Designing an Antibody Fv Against a DUF2188 Domain Protein

The target is a DUF2188 domain-containing protein from Sinimarinibacterium sp. CAU 1509.

Target sequence: MRVTTGFMLYVEGKPTKVSPTLKEAKEQAAAYLPAGVPLKIESHVAPAPSQAWNYDHTLQQWVEQR

Starting Fv, with VH and VL each numbered sequentially: VH: EVQLVESGGGLVQPGGSLRLSCAASGFTFSEYDMHWVRQATGKGLEWVSGIDGGGITKYPDSVKGRFTISRENAKNSLYLQMNSLRAGDTAVYYCARDGSPGGSPYIGMDVWGQGTTVTVSS VL: DIQMTQSPSTLSASVGDRVTITCRASQSIYSELAWYQQKPGKAPKLLIYKASTLQSGVPSRFSGSGSGTEFTLTISSLQPDDFATYYCKQDFIFYTFGQGTKVEIK

A model of the two together, with the target as the first chain:
């Protein structure tokens, strides 16, 4: 059984904060947007992450990674 | 009243093991990240471990592989299992709450316990 | 690892003095910095978070500034209750404390 336990924000490839929802992870990421650095969110599903999103600074959008 | 109370400190020989506990009250424990921070006598503060509400753990290199943080949300309890103890692990160990419940802007370690003393001595 | 260096290590001052403590990070930590006060035998107390935001209940004589790699804590008029050791802590990637600055009575 897979259960999502949170959404980990990576800033410049380093894990920082876990949020209970994707919306909240995106809100946490907002503090780093002016810096233009790589941003990624991964869902944490036991035993392994199942979804990830990368921020595209040109599009100003989160883009789901396959 | 928000409260954290550590226990389980004591005297242990090098190579030994010890398990610390932290009892939390006055807040919704499962919503907060929790940490262990230690301080040797007359020295500065050192972050030792963190765990989020969902159980994801973090460690600095100095204790990785030797220390294990865990929590029981149903019991409002935080734990630190310390193995392969060395003289350099002698310190007061504090339990601390991260002050940003899910989705809130990060505030920092806003509530601390009184600490429990671990002495590693041959 | 992000290293945090405080200066000075010890500072002697009199009641009423303006006191400034600096903290320098080994790489940019944006504004992800907190300041803590600790008195002997007590747990640390959070003073400032996000570099410049004062924690509830902390006197307004405390202020913080800086971003990137250099940060300051300022006490505008030192009071008897302010003689303590002060720590900065980076919150960007894991958590690293500075080595501390002890503020002593002159």
């Amino acid at each position: 059984m897979r259960v999502t336990t949170g959404f980990m924000l990576y800033v410049e490839g380093k894990p920082t904060k876990v949020s209970p929802t994707l919306k909240e992870a995106k809100e946490q990421a907002a503090a780093y947007l002016p810096a233009g650095v790589p941003l990624k969110i991964e869902s944490h599903v036991a035993p392994a992450p199942s979804q990830a999103w990368n921020y595209d600074h040109t599009l100003q959008q989160w883009v789901e990674q396959r | 009243e928000v409260q954290l109370v550590e226990s389980g400190g004591g005297l242990v020989q090098p190579g030994g093991s010890l398990r610390l506990s932290c009892a939390a009250s006055g807040f919704t424990f499962s919503e907060y990240d929790m940490h262990w921070v230690r301080q040797a006598t007359g020295k500065g503060l050192e972050w030792v471990s963190g765990i989020d509400g969902g159980g994801i753990t973090k460690y600095p290199d100095s204790v990785k592989g030797r220390f294990t943080i865990s929590r029981e949300n149903a019991k409002n309890s935080l734990y630190l299992q310390m193995n392969s103890l060395r003289a350099g692990d002698t310190a007061v160990y504090y339990c601390a709450r991260d002050g940003s419940p899910g989705g809130s802007p990060y505030i920092g370690m806003d509530v601390w316990g009184q600490g429990t003393t671990v002495t590693v001595s041959s | 690892d992000i290293q945090m260096t405080q200066s000075p290590s010890t500072l002697s001052a009199s009641v009423g003095d303006r006191v400034t403590i600096t903290c320098r990070a080994s790489q940019s930590i944006y504004s992800e910095l907190a300041w803590y006060q600790q008195k002997p035998g007590k747990a640390p107390k959070l003073l400032i978070y996000k570099a410049s935001t004062l924690q509830s209940g902390v006197p307004s004589r405390f202020s913080g500034s800086g971003s990137g790699t250099e940060f300051t804590l300022t006490i505008s008029s030192l009071q008897p209750d302010d003689f303590a050791t002060y720590y900065c802590k980076q919150d960007f990637i894991f958590y690293t404390f500075g080595q501390g600055t002890k503020v002593e009575i002159k």

Every structure and every statement about binding here comes from computational prediction, and none from measurement.

1. The substitution VL E32D, in CDR-L1, comes out ahead of the starting design in the prediction. The starting Fv cannot be placed on the target with confidence, whereas the variant docks with VL Asp32 hydrogen-bonded to Tyr32 on a target helix. Aspartate keeps the charge of glutamate but is one methylene shorter, so it may hold its carboxylate at a better distance from the tyrosine hydroxyl. This variant becomes the working design.

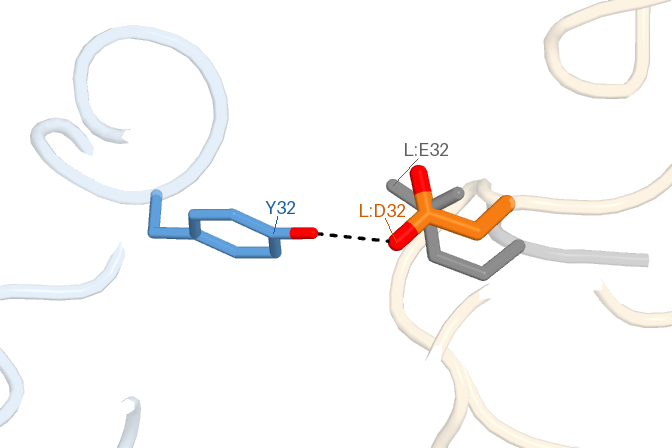
VL E32D beside target Tyr32, with the old side chain in gray, the new one in orange and the target in blue. Throughout, dashed lines are the polar contacts of just the one model drawn; the discussion ignores those that don't recur across predictions.

2. With VL Y30D, also in CDR-L1, the variant falls far behind in the prediction. VL Tyr30 lies against target Val11, Tyr32 and Ala35 and forms a hydrogen bond with Glu12; with aspartate there, no reliable pose emerges. The small carboxylate probably covers this largely nonpolar patch poorly, and it may also repel Glu12. The tyrosine stays.

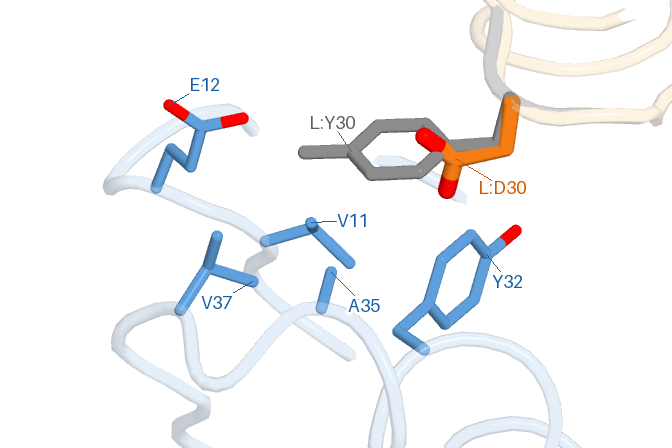
VL Y30D overlaid on the earlier design's pose, with target Val11, Glu12, Tyr32, Ala35 and Val37.

3. VH K58G, in CDR-H2, comes out behind in the prediction and is set aside. VH Lys58 only grazes target Val18, yet the glycine variant has no dependable placement on the target. So faint a contact does not explain the loss. Glycine removes a long, charged side chain and loosens the backbone, and either change could matter.

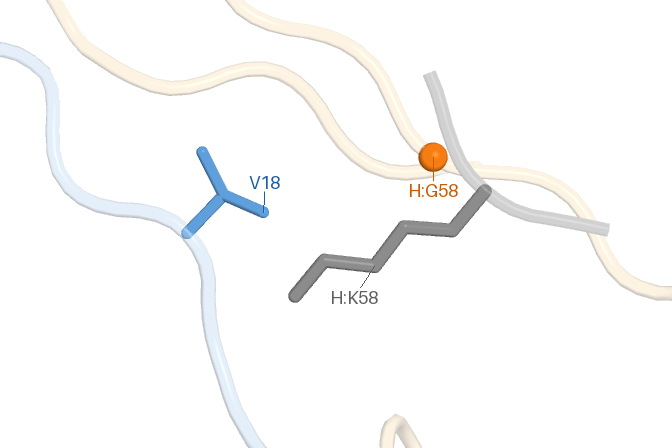
VH K58G near target Val18.

4. Substituting VL D32A puts the variant far behind the working design in the prediction. The methyl group of alanine cannot make the hydrogen bond from VL Asp32 to target Tyr32, and the docking becomes uncertain. Since glutamate also gives no settled pose, neither small size nor negative charge seems sufficient alone. The position appears to need a hydrogen-bond acceptor of the right reach, and aspartate is retained.

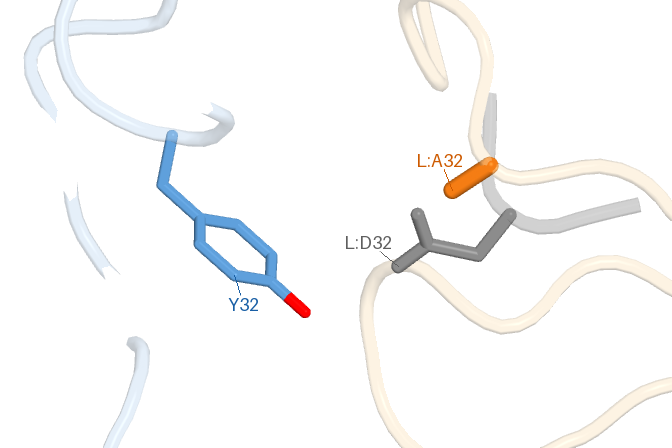
VL D32A beside target Tyr32.

5. VH D52T, in CDR-H2, comes out ahead in the prediction. VH Asp52 makes only glancing contact with Val18 on a target strand, while threonine settles against it. A carboxylate is costly to strip of water beside a hydrocarbon side chain, and the uncharged threonine offers a methyl group that likely suits valine better. The working design now carries VL E32D and VH D52T.

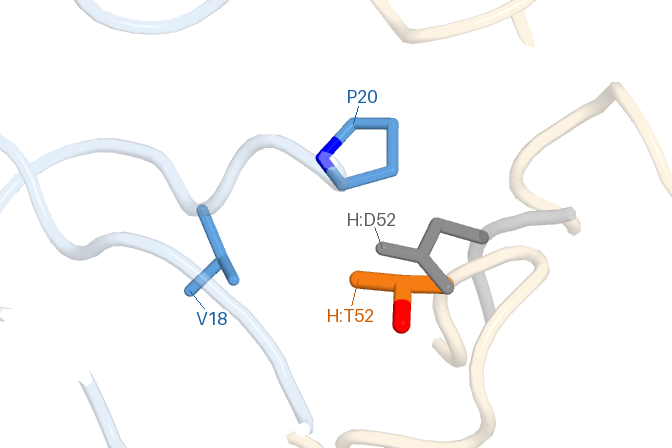
VH D52T with target Val18 and Pro20.

6. For VL D91E, in CDR-L3, the prediction comes out level with the working design. Both the old and the new residue hydrogen-bond to target Lys17 through their own backbone. A main-chain bond can survive a change in side-chain length, which probably explains why the extra methylene makes no difference. VL Asp91 is kept.

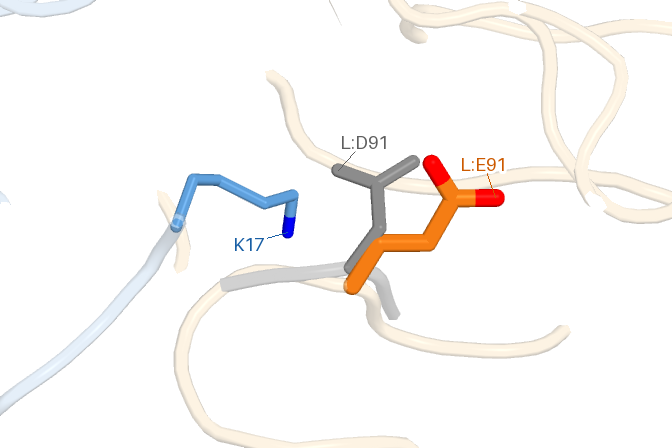
VL D91E beside target Lys17.

7. The CDR-H3 substitution VH S104K ends up about even in the prediction. VH Ser104 rests against target Glu24, whereas lysine merely brushes Gln28. Meanwhile, the backbone of VH Gly103 trades its hydrogen bond to target Gln28 for one to Glu24. The loop seems to exchange comparable contacts, and the added charge finds no salt bridge despite the nearby glutamates. The working design is unchanged.

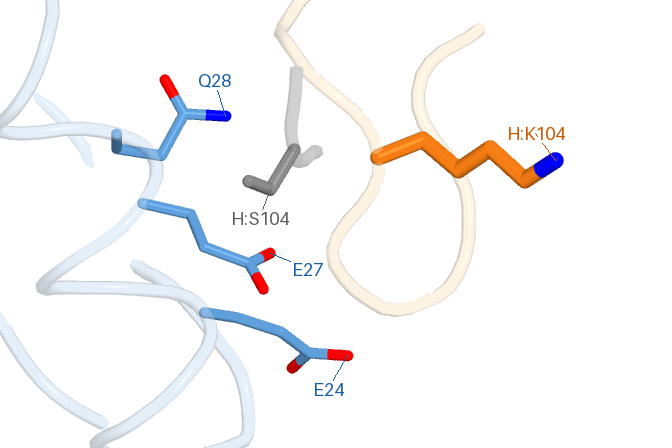
VH S104K with target Glu24, Glu27 and Gln28.

8. VL F92M, in CDR-L3, lands far behind in the prediction. The ring of VL Phe92 nestles against target Val11, Thr16 and Tyr32, bridging strand and helix residues. Methionine makes only loose contact with Pro15, Thr16, Lys17 and Tyr32. Although it is also hydrophobic, its narrow, flexible chain apparently cannot fill the space as a flat, rigid ring does. Phenylalanine remains.

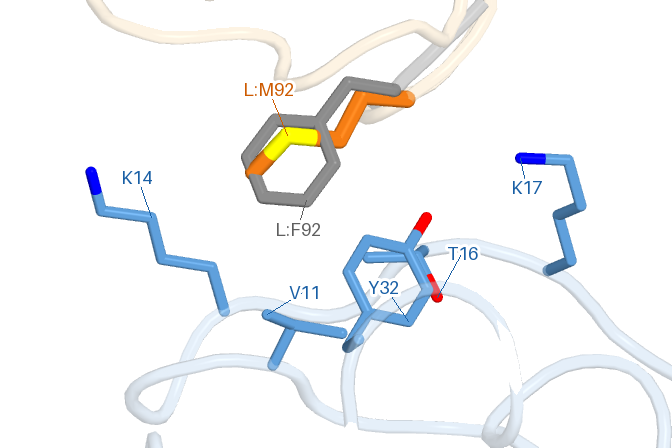
VL F92M with target Val11, Lys14, Thr16, Lys17 and Tyr32.

9. The variant with VL Y30L comes out far behind in the prediction and is dropped. VL Tyr30 covers target Val11 and Tyr32 while hydrogen-bonding to Glu12, and leucine leaves the complex without a credible pose. Leucine brings no charge, so repulsion cannot be the whole reason this position resists change. More likely, the site depends on the aromatic ring, its hydroxyl or both.

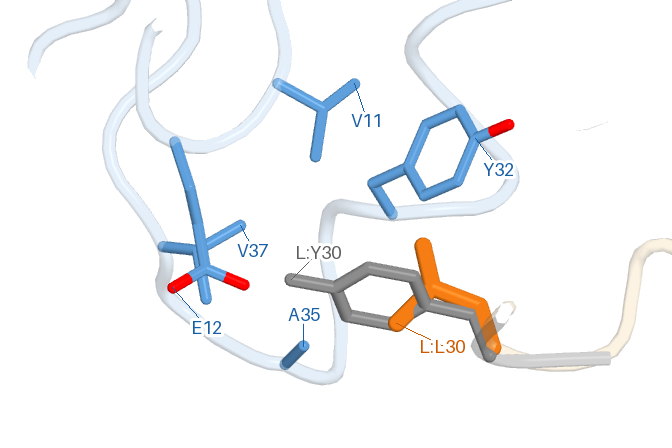
VL Y30L superimposed on the earlier design's pose, with target Val11, Glu12, Tyr32, Ala35 and Val37.

10. VH K58R comes out neither ahead nor behind in the prediction. In the current working design, VH Lys58 donates a hydrogen bond to the backbone of target Thr16. Arginine gives up that bond and lies against target Met8 instead. Set beside the glycine result, this suggests that a long, positively charged side chain serves here, even when its partner changes. Lysine is carried forward.

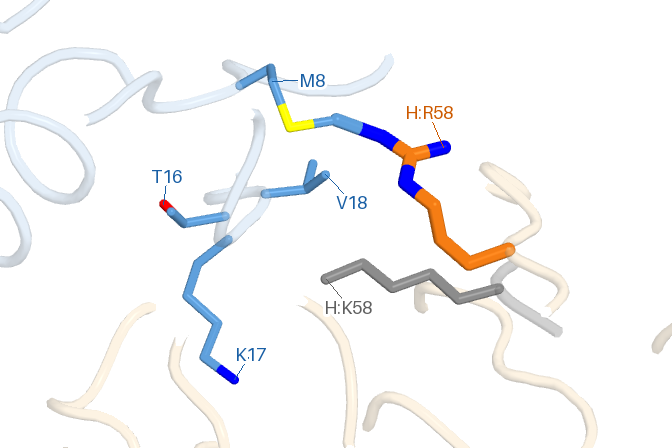
VH K58R with target Met8, Thr16, Lys17 and Val18.

11. Together, VH G55Q in CDR-H2 and VL I93S in CDR-L3 come out far ahead in the prediction. VH Gly55 has no consistent target contact, and glutamine there lightly touches Val3 and Thr4 in a target loop. VL Ser93 keeps the contact that isoleucine makes with target Lys14 and adds a hydrogen bond to the backbone of Pro15, which a hydrocarbon side chain cannot offer. Other residues engage as well: VH Gly54 forms a main-chain hydrogen bond with the backbone of target Thr5, VH Ile56 meets Gly6, and VL Gln27 leans on Lys14. The gain plausibly reflects this broader interface, though it cannot be assigned to either substitution alone. Both enter the working design.

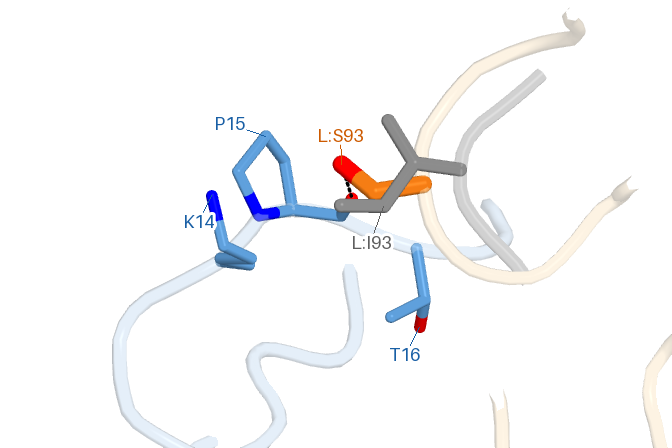
VL I93S with target Lys14, Pro15 and Thr16.

12. With VH S104A, the prediction is essentially unchanged. VH Ser104 now only skims Glu27 and Gln28 on the target helix, and alanine just reaches Gln28. The serine hydroxyl evidently contributes little, as would be expected at the edge of an interface. The substitution is not adopted.

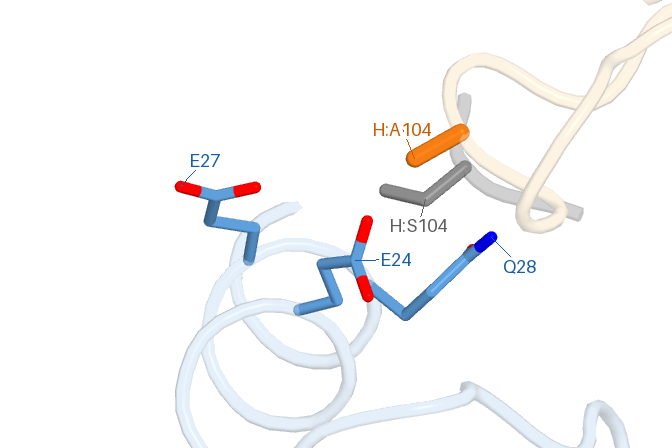
VH S104A with target Glu24, Glu27 and Gln28.

13. VH Y32D, in CDR-H1, draws level with the working design in the prediction. Neither tyrosine nor aspartate makes lasting contact with the target from this position. The same exchange is very costly at VL Tyr30, which shows how much the value of an aromatic residue depends on what it faces. VH Tyr32 is left in place.

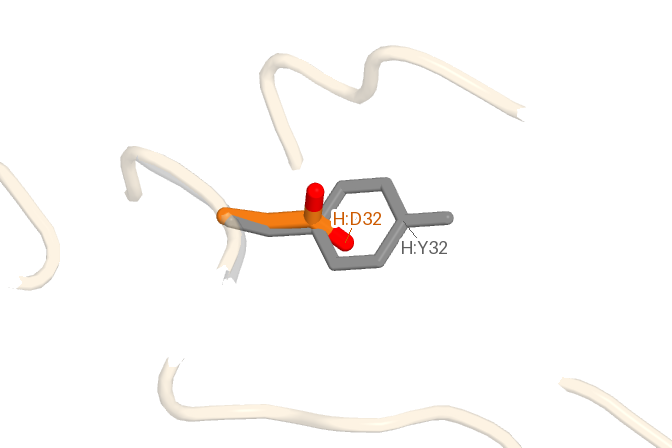
VH Y32D, with no target residue close enough to be drawn.

14. Combining VH G54K in CDR-H2 with VL F92Y in CDR-L3 leaves the variant far behind in the prediction. VH Lys54 lies against target Pro20 in place of the main-chain bond between glycine and Thr5. VH Ile56 also loses target Gly6, and VH Lys58 loses its bond to the Thr16 backbone. VL Tyr92 keeps the phenylalanine's contacts with target Val11, Thr16 and Tyr32, loses Lys14, and gains a hydrogen bond to the Val11 backbone. The cluster of losses in CDR-H2 suggests that a bulky residue at VH position 54 displaces the loop, but the extra hydroxyl at VL position 92 may share the blame. Neither substitution is kept.

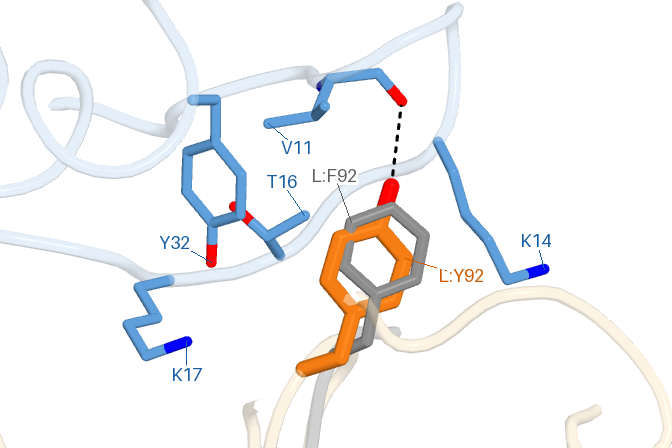
VL F92Y with target Val11, Lys14, Thr16, Lys17 and Tyr32.

15. The pair VH S104T and VL F94Y, in CDR-H3 and CDR-L3, comes out about even in the prediction. Threonine replaces the serine's faint contacts with a hydrogen bond to target Gln28, and VL Tyr94 rests on target Pro15 just as phenylalanine does. Either ring can provide a flat face for proline. The new bond brings no net benefit in this pair, perhaps because water competes for it at the rim of the interface. The working design stays as it is.

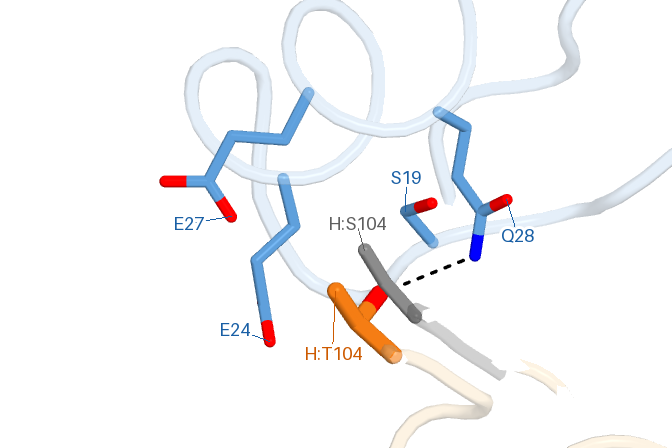
VH S104T with target Ser19, Glu24, Glu27 and Gln28.

16. VL Y30S comes out far behind in the prediction, and tyrosine is again retained. The contacts of VL Tyr30 with target Val11, Tyr32 and Glu12 give way to an uncertain pose. Serine has a hydroxyl, but probably lacks both the reach to deliver it to Glu12 and the surface to cover the nonpolar patch. With aspartate and leucine faring similarly, the site seems to need the bulk and polar tip that tyrosine combines.

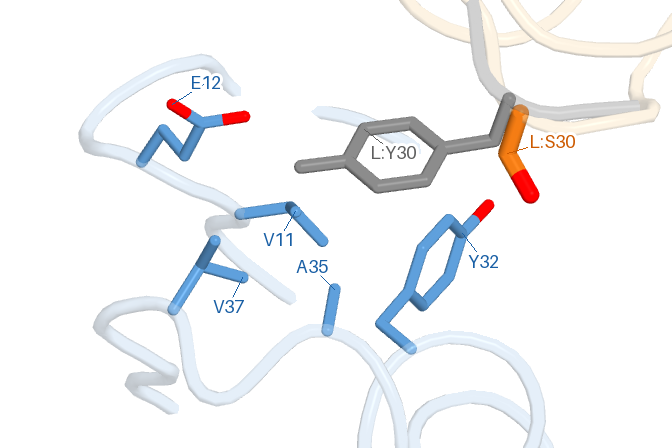
VL Y30S placed on the earlier design's pose, with target Val11, Glu12, Tyr32, Ala35 and Val37.

17. When VH K58N in CDR-H2 is joined by VH G102K in CDR-H3, the variant finishes far behind in the prediction. The shorter asparagine loses the lysine's bond to the target Thr16 backbone and finds no stable replacement. VH Lys102 exchanges the glycine's light contacts with target Ser19 and Pro20 for an equally light one with Glu24. The VH Gly103 backbone gains a hydrogen bond to target Glu24, but VH Gly54 loses its bond to Thr5. A weakened CDR-H2 would agree with the earlier cost of shortening VH Lys58, although the effects of the two substitutions cannot be separated. Both are discarded.

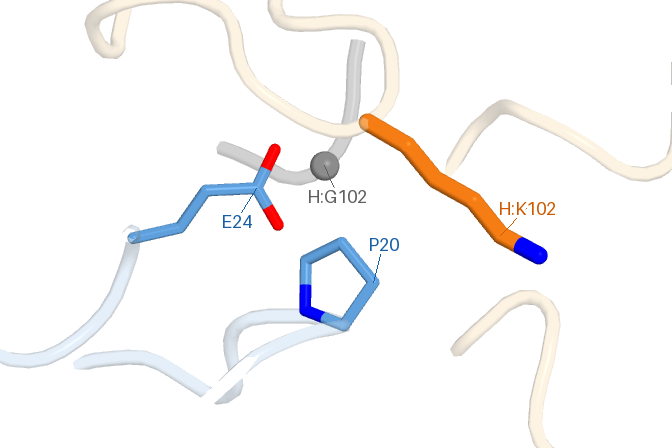
VH G102K with target Pro20 and Glu24.

The best design overall is variant 11, which carries VH D52T, VH G55Q, VL E32D and VL I93S. It comes out far ahead of the start in the prediction, and its interface is modelled with confidence.

Final sequence: VH: EVQLVESGGGLVQPGGSLRLSCAASGFTFSEYDMHWVRQATGKGLEWVSGITGGQITKYPDSVKGRFTISRENAKNSLYLQMNSLRAGDTAVYYCARDGSPGGSPYIGMDVWGQGTTVTVSS VL: DIQMTQSPSTLSASVGDRVTITCRASQSIYSDLAWYQQKPGKAPKLLIYKASTLQSGVPSRFSGSGSGTEFTLTISSLQPDDFATYYCKQDFSFYTFGQGTKVEIK

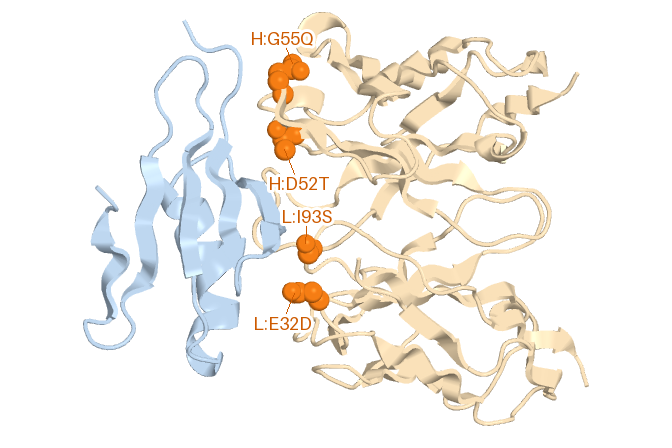
The whole final complex, with the target in pale blue, the binder in pale orange and the side chains that differ from the start as orange spheres.

Against this target, the predictions favor aromatic rings over the patch formed by Val11 and Tyr32. VL Tyr30 covers it while reaching target Glu12, VL Phe92 extends the coverage to Lys14 and Thr16, and the short carboxylate of VL Asp32 bonds to target Tyr32. Along the target strand from Lys14 to Val18, they favor a mix of close packing and hydrogen bonds involving the backbone. VL Gln27 meets Lys14, VL Ser93 and an aromatic ring at VL position 94 engage Pro15, and the VL Asp91 backbone and VH Tyr106 meet Lys17. In CDR-H2, the preferred arrangement has uncharged VH Thr52 and Ile56 against target Val18, with Ile56 also reaching Gly6 and His44, and a long basic residue at VH position 58. VH Gly54 pairs with the target Thr5 backbone, an arrangement that appears once VH Gln55 and VL Ser93 are introduced together.

The predictions disfavor nonaromatic replacements at VL positions 30 and 92, glutamate or alanine at VL position 32, aspartate at VH position 52 and a short residue at VH position 58. Lysine at VH positions 54 and 102 and tyrosine at VL position 92 call for caution, though each is seen only alongside another substitution. VH positions 32 and 104 tolerate the changes tried but offer no predicted gain.